# Reading the interface of a minibinder, change by change

The target was a putative bacterial pterin-4-alpha-carbinolamine dehydratase, possibly a single domain of it. Its site was a mostly helical surface, with hydrophobic side chains bordered by polar and charged ones.

Target sequence: MEEKLQQREIEEALGELPGWNYEGGYIRKEYITKNWKETVFLFNAIASLAEALWHHPDVELGYKRVLVKLQTHEVGGITKRDTELAKEIERLAGLILKR

Starting binder, 94 residues: SKEFLKYEITKEDLKNEEIQNKLEEVIRKIAKEAGMDKEDVEDVIELIKEQSESITMRELILILAGAALTAGTPFSEKSIEFLKEFRDFVEKYR

The two are predicted to dock like this:
Amino acid sequence: MEEKLQQREIEEALGELPGWNYEGGYIRKEYITKNWKETVFLFNAIASLAEALWHHPDVELGYKRVLVKLQTHEVGGITKRDTELAKEIERLAGLILKR
Amino acid sequence: SKEFLKYEITKEDLKNEEIQNKLEEVIRKIAKEAGMDKEDVEDVIELIKEQSESITMRELILILAGAALTAGTPFSEKSIEFLKEFRDFVEKYR
């Protein structure tokens, strides 16, 4: 059973995650891409990561945007699974979006 | 295995001409397996070669899986075997 993080623990984790914020019960970040193909590419890489870790974000796609939202529904809040996946996503996005 | 996924391809490896050539060979095999078009293959190769920091095998797999899915093909066990050949090359060359 994952433990629900307290506000200060969430804020501490977000201090390591540029552009991520805690809003509406989620930790979230919007990634801007250069075109539709890069949007799909980033999403597919994130989806593969989420499946490998068996922890799945809510994702919204726009023409040049990927909004990633994370929470642990089972506990109604944020857990270490969310903040660890956010770290993995941030690293992966950094590799993909460098230009 | 978890050891394979944690294998680190250093930034020095990525700058080494022989290792770069082998990596390109492996990526092209994976891209052919996935049916990627030529422009996308070159984009992915350039993306990986231009990394300024080390990458893990897991990260390389995630990039390549994302590219393969974008081309409409799930990442295969055969593609994993190509990456194991790359790891073996790097170990032998070092």
């Amino acid at each position: 059973m994952e433990e629900k993080l307290q506000q200060r623990e969430i804020e501490e984790a977000l201090g390591e995650l540029p552009g991520w914020n805690y809003e509406g019960g989620y930790i979230r970040k919007e990634y801007i891409t250069k075109n539709w193909k890069e949007t799909v590419f980033l999403f597919n890489a994130i989806a593969s990561l989420a499946e490998a870790l068996w922890h799945h974000p809510d994702v919204e796609l726009g023409y040049k945007r990927v909004l990633v939202k994370l929470q642990t529904h089972e506990v109604g809040g944020i857990t270490k699974r969310d903040t660890e996946l956010a770290k993995e996503i941030e690293r992966l996005a950094g590799l993909i979006l460098k230009r | 295995s978890k050891e394979f996924l944690k294998y680190e391809i250093t930034k020095e490896d990525l700058k080494n001409e022989e290792i770069q050539n082998k990596l390109e060979e492996v990526i092209r095999k994976i891209a052919k397996e996935a049916g990627m078009d030529k422009e996308d293959v070159e984009d992915v190769i350039e993306l990986i070669k231009e990394q300024s920091e080390s990458i893990t095998m897991r990260e390389l797999i995630l990039i390549l899986a994302g590219a393969a899915l974008t081309a409409g093909t799930p990442f295969s066990e055969k593609s994993i075997e190509f990456l194991k050949e790359f790891r073996d090359f790097v170990e032998k060359y070092r």

The binder's helix 5 lay against target V40, F41, N44, S48, L49, R91 and L95, while helix 4 and the following loop reached target K37, R91, L95, I96 and R99. All structures and outcomes here were computed, not measured. Each mutant was made from the working design, the best so far, and compared with it.

## 1. T70I

T70I ranked far worse than the starting binder. In helix 5, the threonine had touched target V40 and hydrogen-bonded to N44; with isoleucine, the binder could not be placed reliably. Losing the hydroxyl, adding bulk, or both may have been responsible.

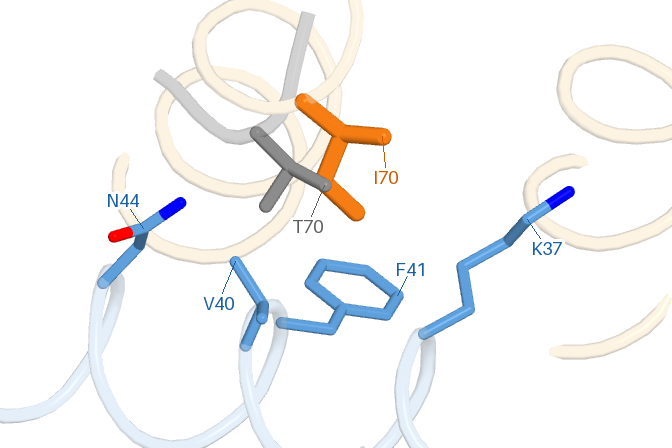
T70I beside target K37, V40, F41 and N44, with the old side chain gray, the new one orange and target residues blue. The close-ups each come from a single predicted structure, whose polar contacts are dashed; the text counts only contacts that most of the models share.

## 2. L62Q

L62Q was inferior by the score. This helix 5 leucine had rested against target S48 and L49, whereas glutamine met L49 and L92. A polar amide probably made a poor partner for those two leucines.

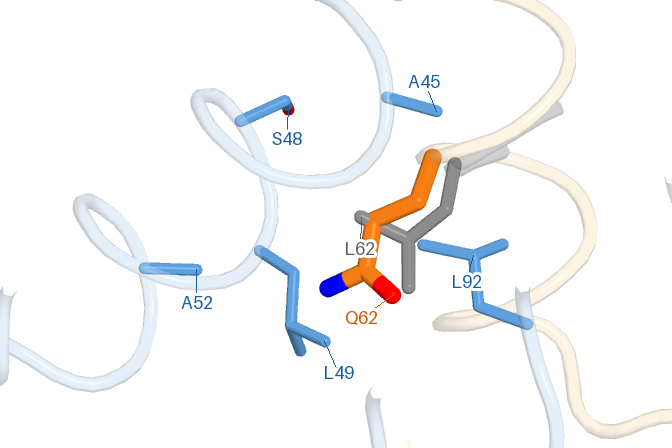
L62Q among target A45, S48, L49, A52 and L92.

## 3. I63V

I63V ranked about the same and was not kept. Valine, one carbon smaller, preserved the helix 5 contacts with target F41 and L95, suggesting that either branched hydrophobic residue fitted.

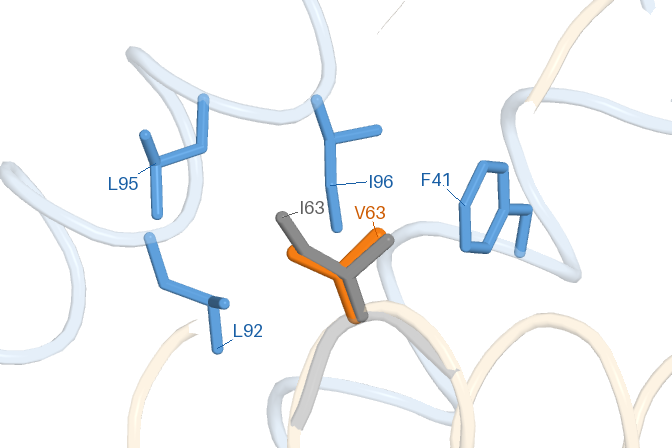
I63V near target F41, L92, L95 and I96.

## 4. E59D and G66A

Together, E59D and G66A ranked better and gave a new working design. In helix 5, the shorter acid retained the salt bridge to target R91 and contact with L95. Alanine settled against target F41, N44 and A45, which glycine had only grazed, while binder I63 lost contact with F41. The added methyl plausibly filled a small hollow and steadied the helix, but neither change was tested alone.

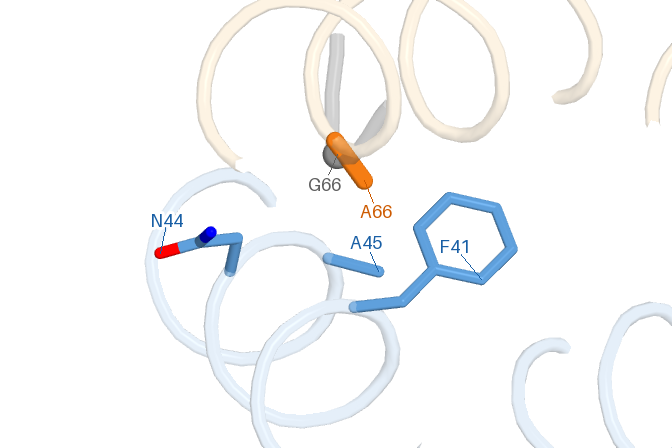
G66A facing target F41, N44 and A45.

## 5. Q51A and I63E

The mutant carrying Q51A and I63E was far inferior by the score, and no dependable complex emerged. Binder loop residue Q51 had hydrogen-bonded to the backbone of target L95, and both original residues had touched that leucine. Alanine's side chain could not form the bond, and glutamate brought charge to a hydrophobic patch; either could have hurt.

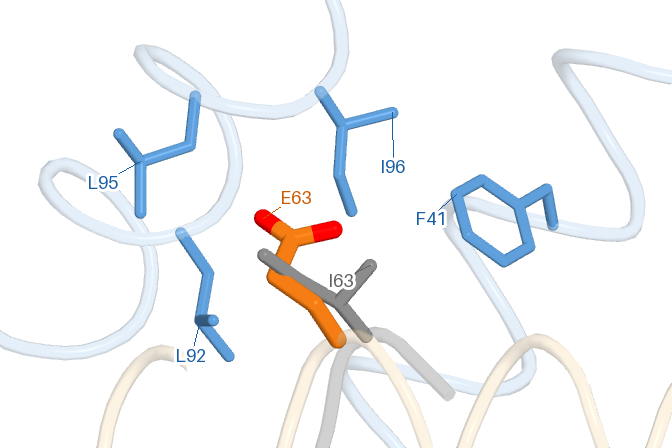
I63E beside target F41, L92, L95 and I96.

## 6. D37I and A66M

Combining D37I with A66M ranked far worse, leaving the binder's placement uncertain. Its loop residue D37 had only brushed target K37, while A66 had nestled against target F41, N44 and A45. Crowding by methionine seemed the likelier cause, though the pair could not establish that.

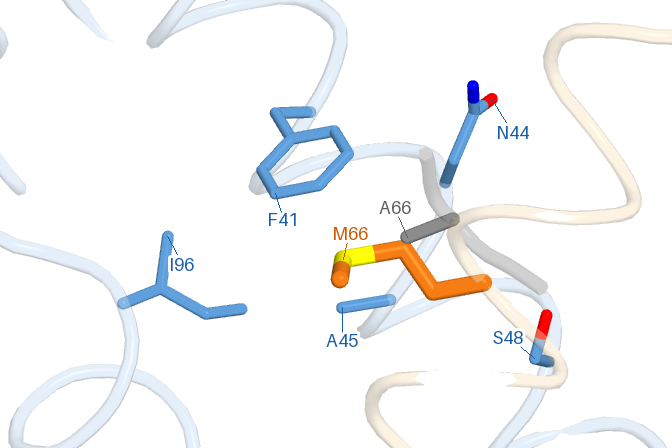
A66M among target F41, N44, A45, S48 and I96.

## 7. I55F and D59W

I55F with D59W was far inferior by the score. The loop phenylalanine found no lasting contact, and tryptophan touched target L95 but gave up the salt bridge to R91. Binder Q51 lost its hydrogen bond, R58 its salt bridge to target E88, and I63 its contact with target L95. New contacts from binder D37 and L47 apparently could not compensate.

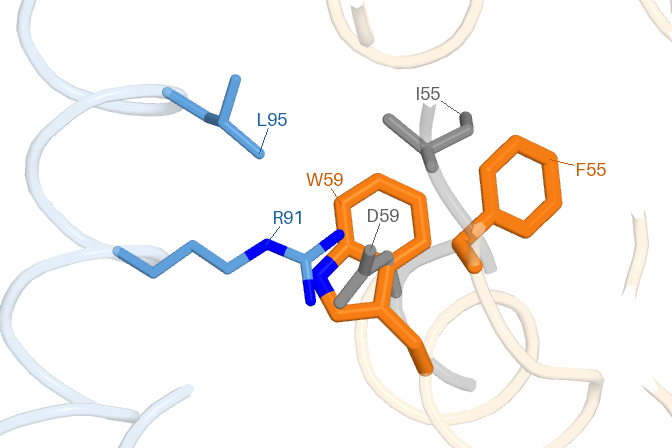
D59W and I55F near target R91 and L95.

## 8. D59Y

On its own, D59Y ranked far worse. Tyrosine hydrogen-bonded to target E88 and lay against E88 and R91, but the R91 salt bridge disappeared, as did the polar links from binder Q51 and R58. As with tryptophan, replacing the acid with a large ring seemed to disturb neighbouring interactions.

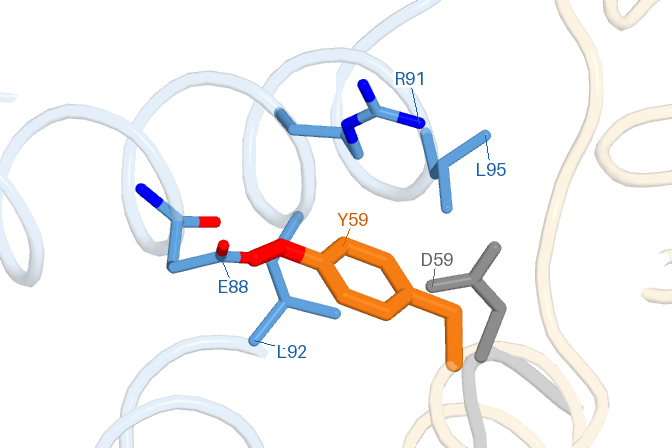
D59Y beside target E88, R91, L92 and L95.

## 9. E46F, E50D, I55L and I63V

The combination of E46F, E50D, I55L and I63V ranked worse. In helix 4, F46 only skimmed target R99, and D50 replaced a salt bridge to target K98 with a backbone hydrogen bond. Binder L55 and V63 both touched target L95, but binder Q51 lost its hydrogen bond. Since I63V had earlier been neutral, the lost polar links were the more plausible cause.

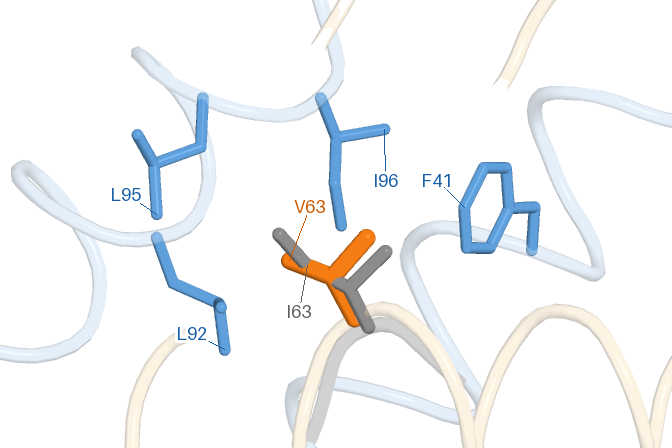
I63V with target F41, L92, L95 and I96.

## 10. A65K

A65K was superior by the score and was carried forward. The helix 5 alanine had made no persistent contact, whereas lysine reached target S48. Binder I55 also gained contact with target L95, and T70 with target V40. Lysine's long chain may have extended the interface while leaving its charge in water.

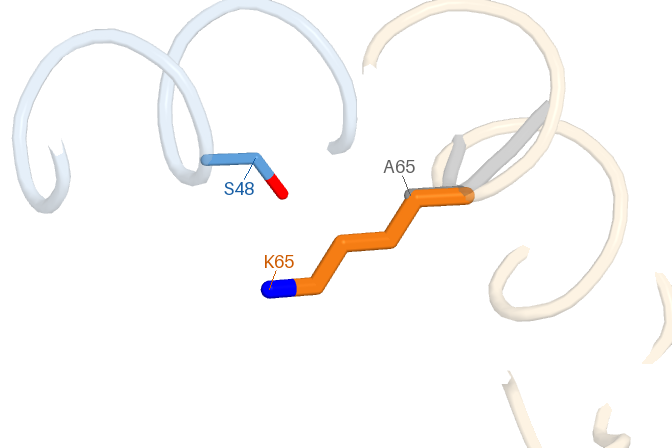
A65K next to target S48.

## 11. K49R and F82L

K49R and F82L left the ranking essentially unchanged and were not adopted. These positions, in helices 4 and 6, had no lasting target contact before or after. Binder T70 lost contact with target V40 at no evident cost.

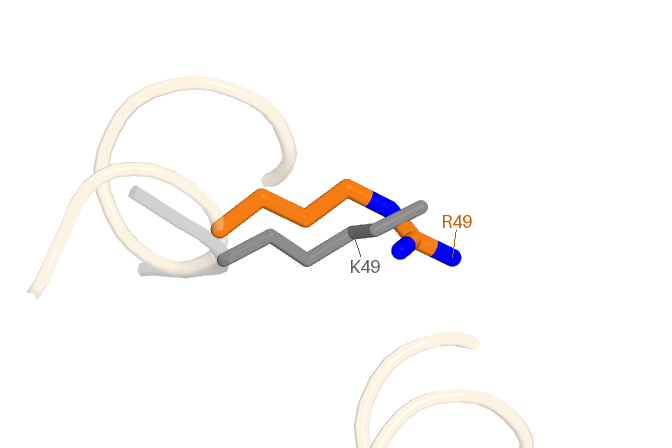
K49R, with no target residue near enough to draw.

## 12. D13E and E91K

With D13E and E91K, the mutant was about level by the score, so the working design stood. Neither position, in binder helices 2 and 6, engaged the target, which probably explained why even a charge reversal was tolerated.

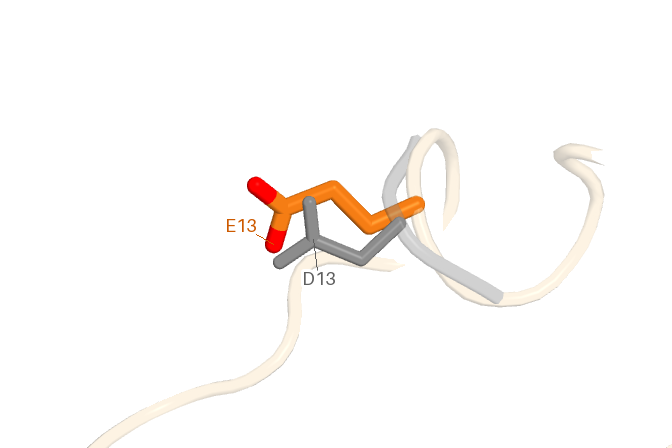
D13E, with no target residue within drawing range.

## 13. A66L

A66L alone ranked far worse. Leucine still touched target F41, N44 and A45, but binder I55, R58 and L62 lost their respective contacts with target L95, E88 and S48. The larger side chain probably wedged helix 5 out of position, showing how a change could keep its own contacts while costing others.

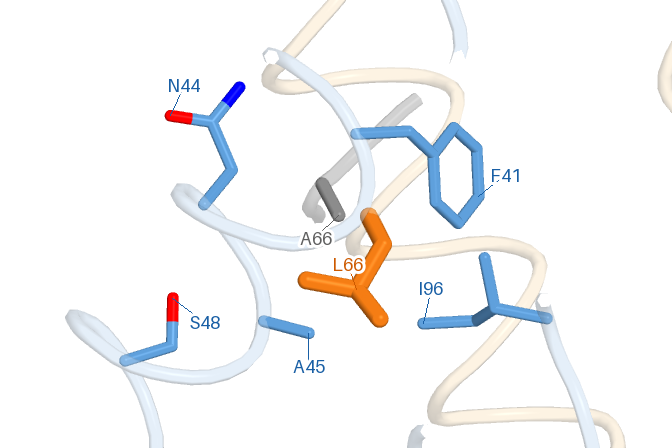
A66L among target F41, N44, A45, S48 and I96.

## 14. E46F and L47F

The helix 4 pair E46F and L47F proved far inferior by the score. Both rings reached target R99, and F47 kept leucine's contacts with target F41 and I96. However, binder Q51 lost its hydrogen bond, and I55 and T70 lost packing contacts. Accommodating the rings may have shifted the binder.

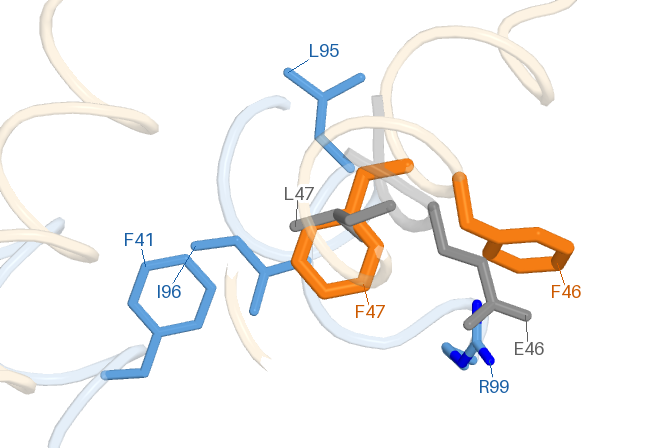
L47F and E46F near target F41, L95, I96 and R99.

## 15. E50D, R58H, A66L and A67V

Introducing E50D, R58H, A66L and A67V gave a mutant that ranked far worse and had no trustworthy bound arrangement. Binder E50 and A67 had made only glancing contacts, while R58 had paired with target E88. A66L, facing target F41, N44 and A45, had already been damaging alone and could have sufficed here.

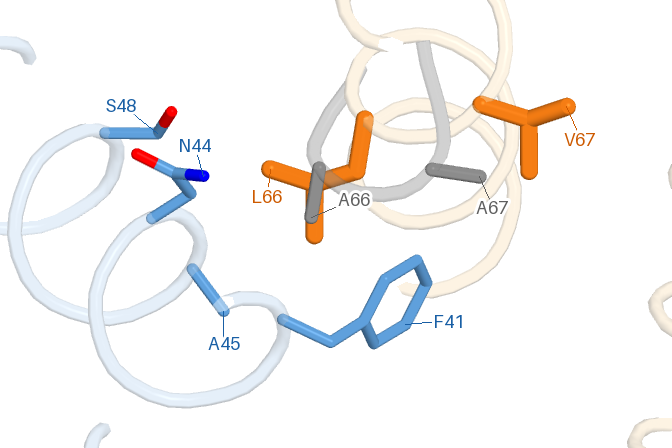
A66L and A67V facing target F41, N44, A45 and S48.

## 16. N16D, V41G, E53Q and L69Y

N16D, V41G, E53Q and L69Y together ranked better, and all entered the working design. Only position 69, in helix 5, steadily touched the target, with tyrosine lying against N44 as leucine had. The ring may have suited that amide, but the contacts did not explain the gain or single out any change.

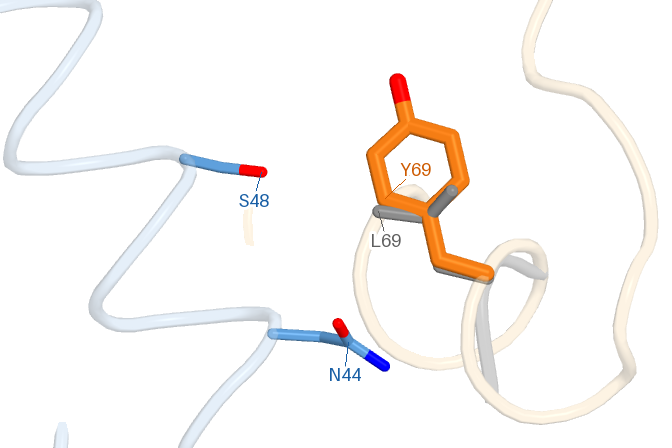
L69Y beside target N44 and S48.

## 17. S54W and T70F

By the score, S54W with T70F was far inferior, and no convincing complex was predicted. Binder loop residue S54 had made a backbone hydrogen bond to target R91, and T70 had bonded to target N44. Like isoleucine earlier, phenylalanine exchanged a hydroxyl for bulk, although tryptophan may also have contributed.

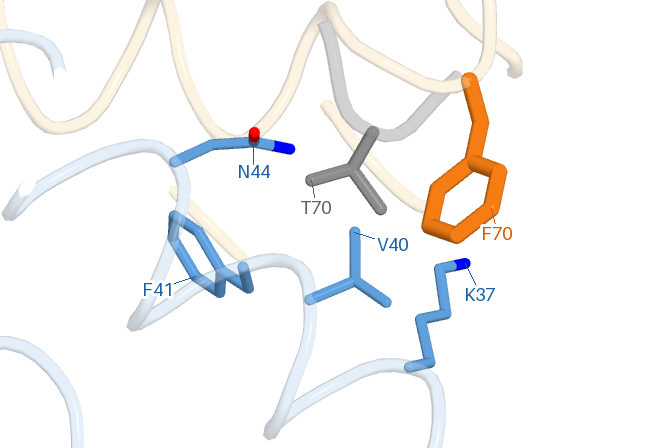
T70F near target K37, V40, F41 and N44.

## 18. D40T

D40T ranked worse. The helix 4 aspartate had formed a salt bridge with target K37, while threonine offered only a hydrogen bond. That lysine apparently favored a negatively charged partner.

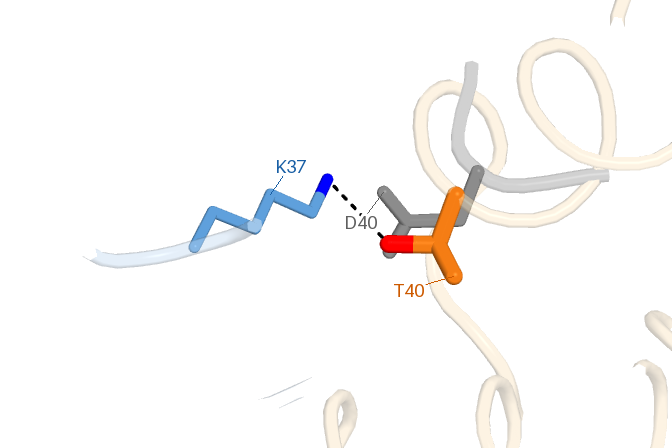
D40T next to target K37.

## 19. Q51K

The Q51K mutant was inferior by the score. Lysine still touched target L95, but hydrogen-bonded to the backbones of target G94 and L97 instead of L95. Glutamine's length and neutral amide may have matched this spot more closely.

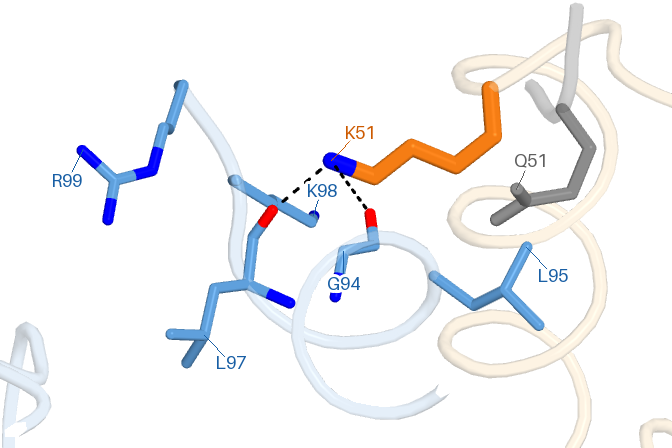
Q51K alongside target G94, L95, L97, K98 and R99.

## The final design

The best design overall was mutant 16, carrying N16D, V41G, E53Q, E59D, A65K, G66A and L69Y. It ranked far better than the start, and its interface was predicted with confidence.

Final sequence: SKEFLKYEITKEDLKDEEIQNKLEEVIRKIAKEAGMDKEDGEDVIELIKEQSQSITMRDLILILKAAAYTAGTPFSEKSIEFLKEFRDFVEKYR

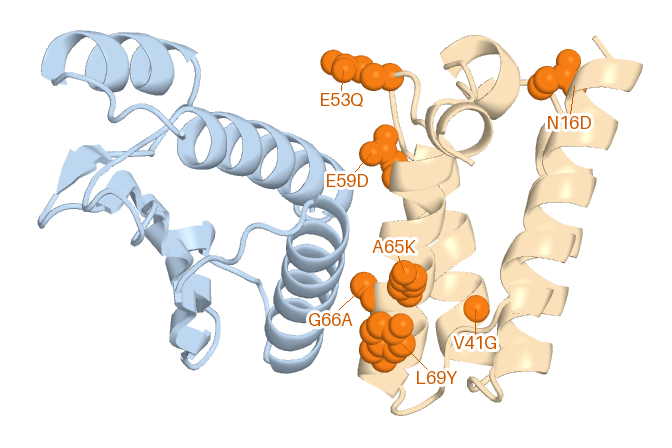
The final complex, with the target pale blue, the binder pale orange and side chains differing from the start as orange spheres.

## What this target wanted from a binder

The predictions favored a closely fitting helix 5, with a small alanine at binder position 66 against target F41, N44 and A45. Around it, they favored moderate hydrophobic side chains: leucine at 62 against target L49 and L92, isoleucine or valine at 63 against L95, and leucine at 47 against I96. Lysine at binder position 65 helped, although its contact with target S48 was not evident in the final model. Tyrosine at 69 was supported only as part of a group.

The favored polar partners were binder T70 for target N44, Q51 for the target L95 backbone, acids at 40 and 59 for target K37 and R91, and R58 for target E88.

The predictions argued against bulk at binder position 66, aromatic rings at 59, larger hydrophobic residues at 70, glutamine at 62, lysine at 51 and removing the charge at 40. Charge at 63 and rings at 46 and 47 also fared poorly, though they were tested only in combinations. New contacts generally did not pay when they displaced established hydrogen bonds and salt bridges.